Client: The target is a SIMPL domain-containing protein from an unclassified Deinococcus, possibly a single domain: MGLLRVTVQEHGEVTATGVRLHLSVEAETFVIGNAALNGARELRELVTSLRTAGVTDADLHVHGVRIAGAGGVLGRQQKATYTLAVRSTPVQLPEVLGAVAAHRHAQLSRLDWDFEAFEASLPLAAQAMQRARRKADVIAAAAGHRVVGVHSASDSWQMPSTTIDLRSDAPMALMSRSRATPLDVGVEYSATQPLDVELTVDFTLE

My starting minibinder has 73 residues: GPTYTLPDELIIEIDEDGNLKIYLHFRILDEDGDVVFQMEYDASNFDPKYLNEIADEMGSFFLDLFFEFNIRR

Co-folded model of the target and the binder:
């Protein structure tokens, strides 16, 4: 009995089932004031907008606040930065992004797509096995043999990065004042990504 | 009910320019010891003799923020 090794690749797509947004809200004071109170008010307004866009309380997590000196006149300026995370869906995302963009002191720093890549890879792996068998049958026949079974198989799958880093020095509202789209940071806004599966199979010949 | 702890920390440093830096750090920990909410406050521009009063006021504010944004989920 001999062995015939074949390698095949399958190329498919996977569509995101969820998305996580990482946001911040900033406020400053110049001479006298409480940056943290101003930031809390801005954050309440943002949270209200997010709820109107369909984000539930279970999908919203406020992490905290950093309050630091920002220099300014006589060193009296303070800056408060609140950070929060929002869970959403690809369907909701345009309305959620619209809500964020309406708040000039809010920033979106990172967007993480949630893919079920393992589950999406299973049909591709099955297709890869079918193609591997077809290839093996053709090669075996040309050599005067036939495939009688699978001796071993090895697989892998991969996809591009699921994180879009949108961090910049400008707030979301400032980023949108150009002629470009809301995500005009050179990253295409897409919930669909390529998914590649590779399969190597050793077939038993007789 | 859930149990939270409120450790705080005063951090005092001298930066590379010789300036005194004073930070107050407040955290809410859950039962597993994970941070669920935190605040870092730079108190460097305040007269050090008022730091206890500042810490008390900021601690109260910190708790108000936590309950507003994390308990009403």

Where does it sit?

Consultant: Every structure and binding effect here is computed, not measured. The binder's third strand pairs backbone to backbone with the target's strand at H63, V65 and I67. Its helix lies against target helix residues A36, L37, L43 and R44. Each step is compared with the parent, the best design so far.

Client: Binder Y41, in the strand, packs on target I67 and hydrogen-bonds to Q78. Binder F61, in the helix, rests on target A36 and L37. What is the net effect of Y41G with F61W?

Consultant: A large predicted loss, with no reliable binding pose. Glycine removes the ring and loosens the strand, while tryptophan adds bulk, so either could be responsible.

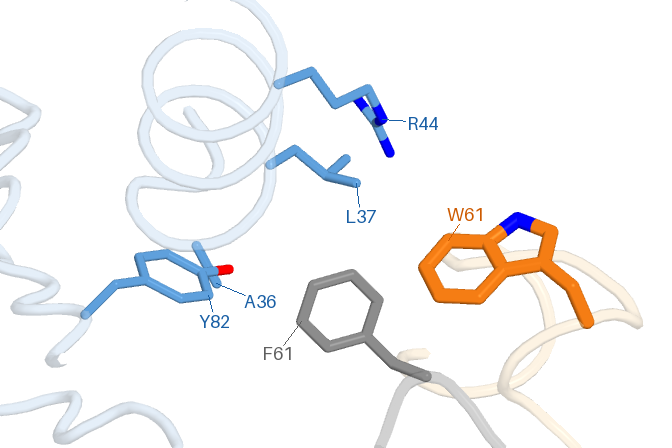
F61W overlaid on the parent's pose near target A36, L37, R44 and Y82, with the old side chain gray, the new orange and the target blue. Here and below, any dashes link polar atoms that lie close in one sampled model; the discussion ignores those that don't recur across predictions.

Client: Say we engineer F37Y into the binder's strand, where F37 lies against target V62, H63 and G64. Gain, loss or no real change?

Consultant: A large loss in predicted binding, and the pose becomes uncertain. Only a hydroxyl is added, suggesting that this spot lacks room or a partner for a polar group.

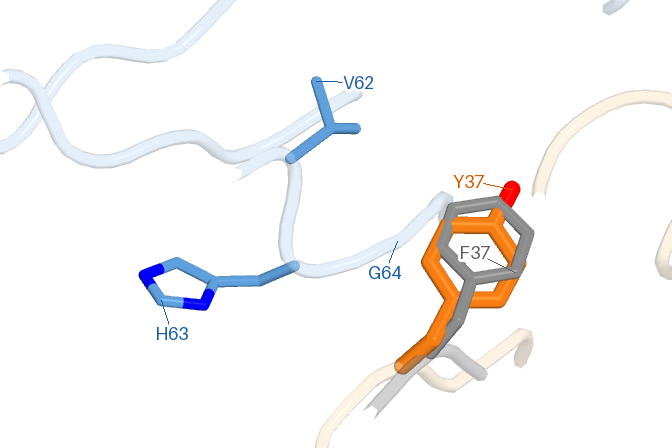
F37Y beside target V62, H63 and G64.

Client: Binder V36, in the strand, grazes target H61, V62 and H63, and helix residue E68 forms a salt bridge with target R44. What would you expect from V36A with E68L?

Consultant: Expect weaker binding. Alanine grazes the same residues, while leucine only brushes R44. The missing charge pair is a plausible cause, though the substitutions aren't separated.

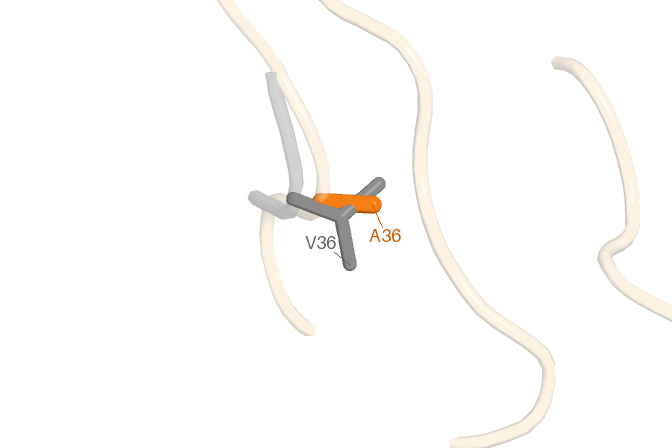
V36A, with no target residue close enough to draw.

Client: Binder Q38 pairs with target H63 and V65 through its backbone. What consequence does Q38W have?

Consultant: Predicted binding becomes stronger. W38 keeps the pairing, adds a hydrogen bond to the H63 backbone and packs along target H63, G64, V65 and R66. Binder N70 also gains a hydrogen bond to the target's V62 backbone. The broad indole probably covers surface left open by G64's lack of a side chain. This becomes the parent.

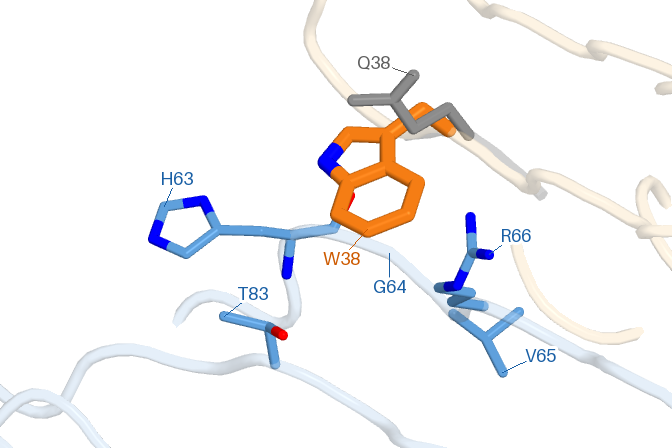
Q38W with target H63, G64, V65, R66 and T83.

Client: Should I prioritize W38S with R73H? W38 covers that stretch, and the binder's loop residue R73 has no steady target contact.

Consultant: No, predicted binding falls. Serine keeps only the backbone pairing, and H73 finds no lasting partner. Binder E68 gains packing on target R44, but losing the indole probably outweighs it.

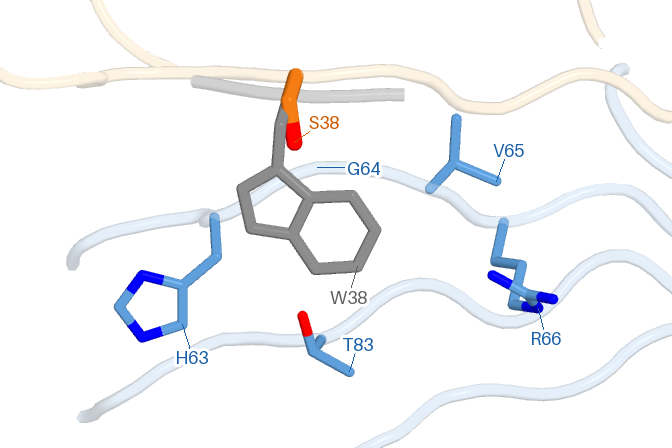
W38S with target H63, G64, V65, R66 and T83.

Client: Is W38Q with Y41F likely to make the binder stickier? That replaces the indole on target H63 to R66 and the tyrosine touching I67 and Q78.

Consultant: No, likely less sticky. Q38 retains just the backbone pairing, and F41 packs on I67 without the Q78 hydrogen bond. Undoing Q38W could explain the drop, leaving the hydroxyl's value unclear.

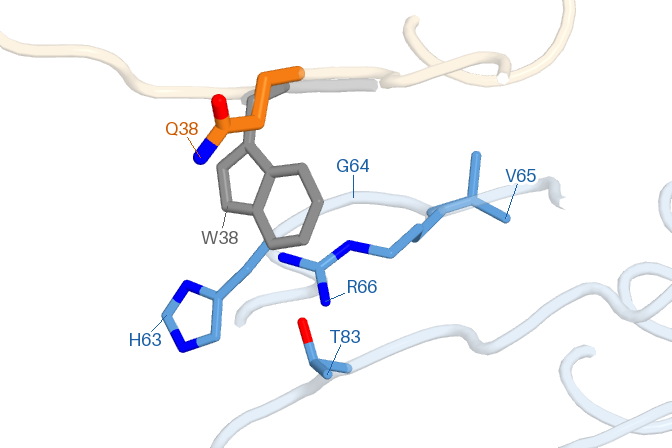
W38Q with target H63, G64, V65, R66 and T83.

Client: What is the net effect of V36N with E68A, replacing the binder's light touch on target H61 to H63 and its salt bridge to R44?

Consultant: A large predicted loss, with no dependable pose. Alanine cannot pair with arginine, and asparagine suits strands less well than valine, so both may contribute.

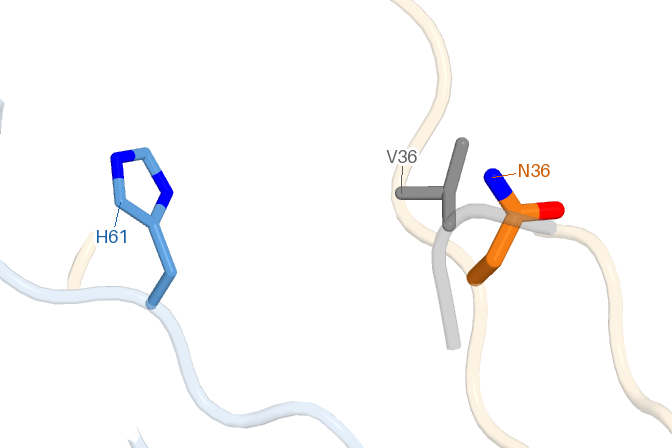
V36N near target H61.

Client: Say we make R73Q alone, at that loop position with no steady contact. Gain, loss or no real change?

Consultant: No real change is predicted, so the parent stays. Glutamine doesn't settle on the target either, and added packing of binder E68 on target R44 brings no evident benefit.

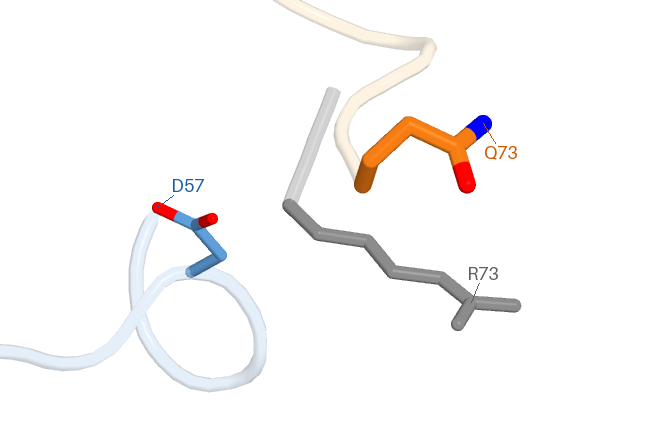
R73Q near target D57.

Client: What would you expect from F37E, replacing the binder's ring on target V62, H63 and G64?

Consultant: Expect much weaker binding, with no trustworthy pose. Burying a charge against valine and backbone is probably costly.

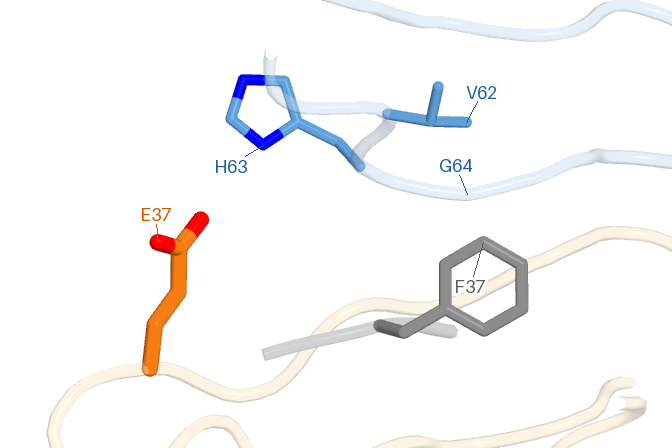
F37E overlaid on the parent's pose beside target V62, H63 and G64.

Client: What does E68I do on its own, at the binder's salt bridge with target R44?

Consultant: Predicted binding weakens. Isoleucine hardly reaches R44, and binder N70 loses its hydrogen bond to target V62. This single substitution supports a role for the charge pair, although isoleucine may also suit the helix less well.

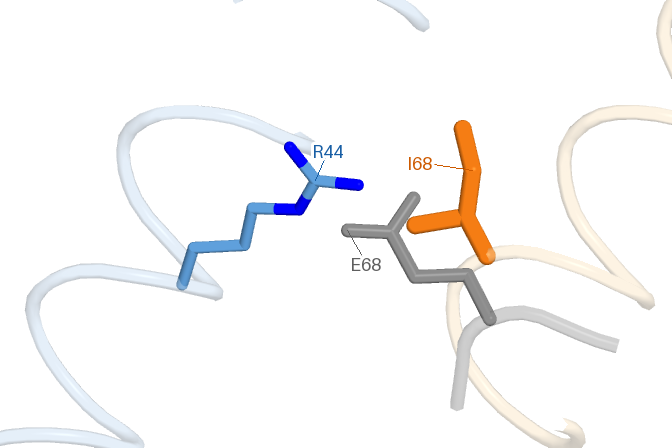
E68I beside target R44.

Client: Should I prioritize F61W with E68A? Binder F61 packs on target A36 and L37, and E68 pairs with R44.

Consultant: No, binding is predicted to fall. W61 packs on target G33 and A36, leaving L37, and alanine scarcely touches R44. Their shares can't be separated. A pose survives, though, hinting that Y41G and V36N drove the earlier collapses involving these substitutions.

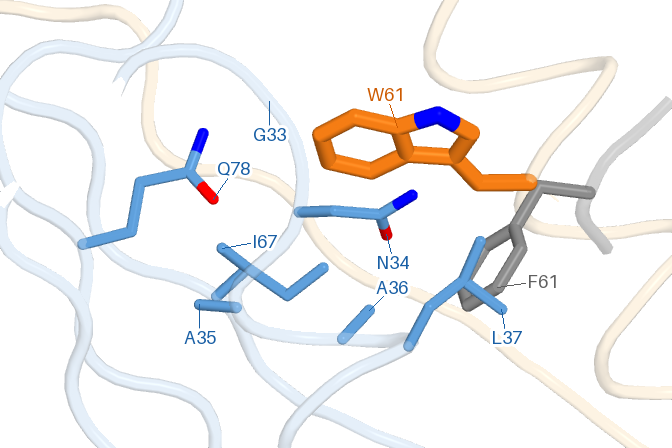
F61W with target G33, N34, A35, A36, L37, I67 and Q78.

Client: Binder F69, in the helix, packs on target L43, R44 and V62. Is F69I likely to be stickier?

Consultant: No, likely less sticky. Isoleucine keeps L43 and picks up target Y82 but loses R44 and V62, and binder N70's hydrogen bond goes too. The shorter, branched side chain probably cannot span the target's helix and strand as the ring does.

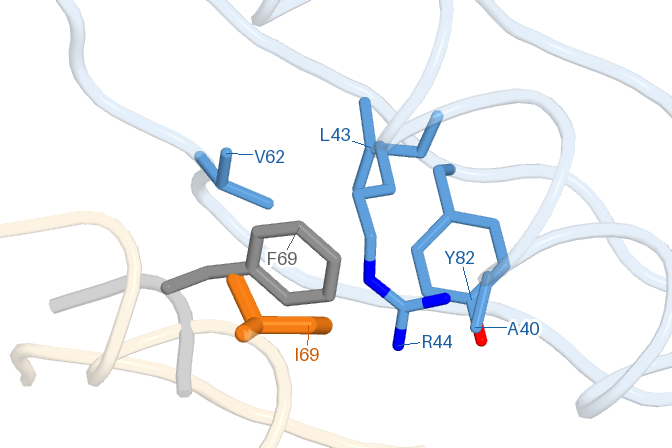
F69I with target A40, L43, R44, V62 and Y82.

Client: In the binder's loop, R72 skims target D57 and R73 has no steady partner. What is the net effect of R72E with R73K?

Consultant: Essentially none is predicted, and the parent stays. E72 has no stable contact, K73 packs on target D57, and binder E68 packs on R44. The loop may simply trade one peripheral contact for another.

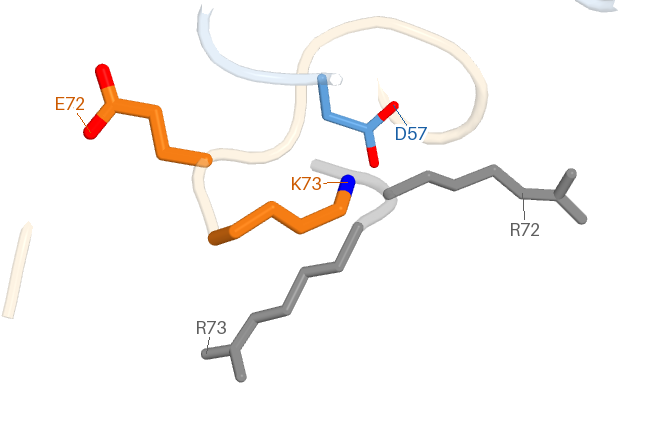
R72E and R73K near target D57, with the parent overlaid on the new pose.

Client: Say we combine F37T with R73M, changing the ring on target V62 to G64 and the unengaged loop residue. Gain, loss or no real change?

Consultant: A large predicted loss, without a credible pose. F37T is the likelier cause, since other substitutions at 73 look tolerated and threonine cannot fill the ring's space.

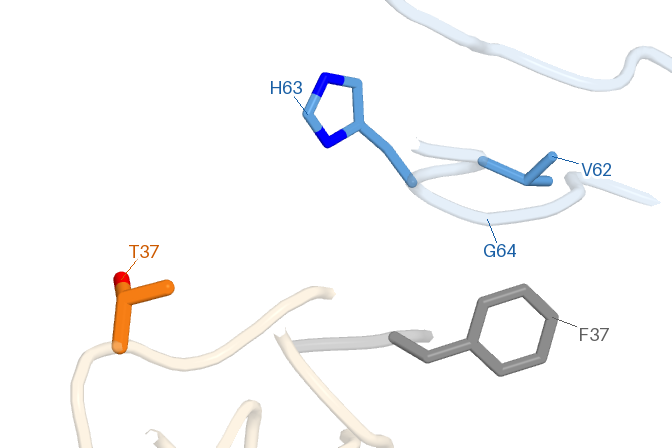
F37T overlaid on the parent's pose beside target V62, H63 and G64.

Client: In the binder's helix, E57 has no steady contact and N70 hydrogen-bonds to the target's V62 backbone. What would you expect from E57D with N70H?

Consultant: Expect stronger binding, making this the parent. H70 keeps the hydrogen bond, and the binder's D57 brushes target G33. Binder R73 now packs on the target's D57, while binder L65 leaves target Y82. These small shifts don't clearly explain the gain, and neither substitution can take the credit alone.

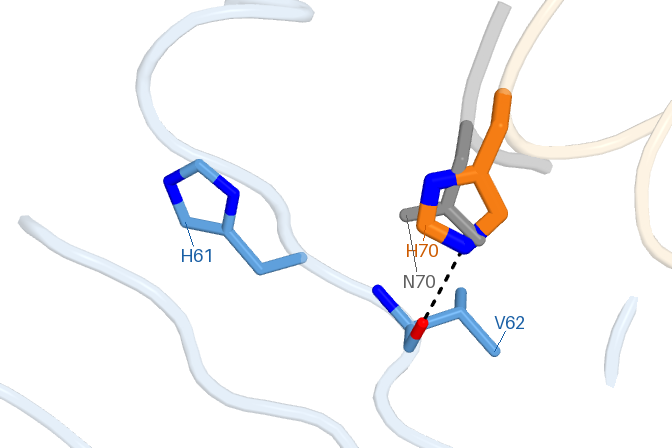
N70H beside target H61 and V62.

Client: Which design is best overall?

Consultant: The one carrying Q38W, E57D and N70H, with a confidently modelled interface and predicted binding far better than the start: GPTYTLPDELIIEIDEDGNLKIYLHFRILDEDGDVVFWMEYDASNFDPKYLNEIADDMGSFFLDLFFEFHIRR

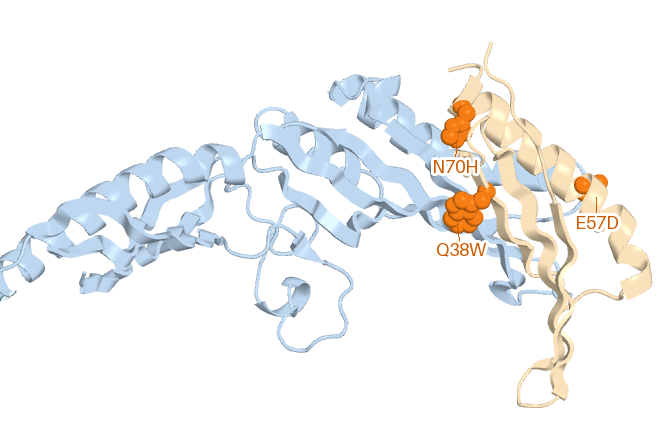
The final complex, with the target pale blue, the binder pale orange and the changed side chains as orange spheres.

Client: So what does this target want from a binder?

Consultant: The predictions favor a strand that pairs with target H63, V65 and I67 through binder positions 38, 40 and 42. It needs phenylalanine at 37, where tyrosine, glutamate and threonine all accompany a lost pose, and does best with tryptophan at 38, lying across target H63 to R66. Binder M39 on target V65, E40's salt bridge to R66 and Y41 on I67 complete the strand, though 39 and 40 are never varied.

On the helix, they favor phenylalanine at 69 to span target L43 and V62, glutamate at 68 facing R44 and, less certainly, phenylalanine at 61 on A36 and L37. Histidine at 70, bonded to the target's V62 backbone, is favored together with aspartate at 57. Binder positions 72 and 73 look permissive. Avoid shrinking the aromatic side chains, removing the charge at 68 or, more tentatively, putting poor strand formers at 36 and 41.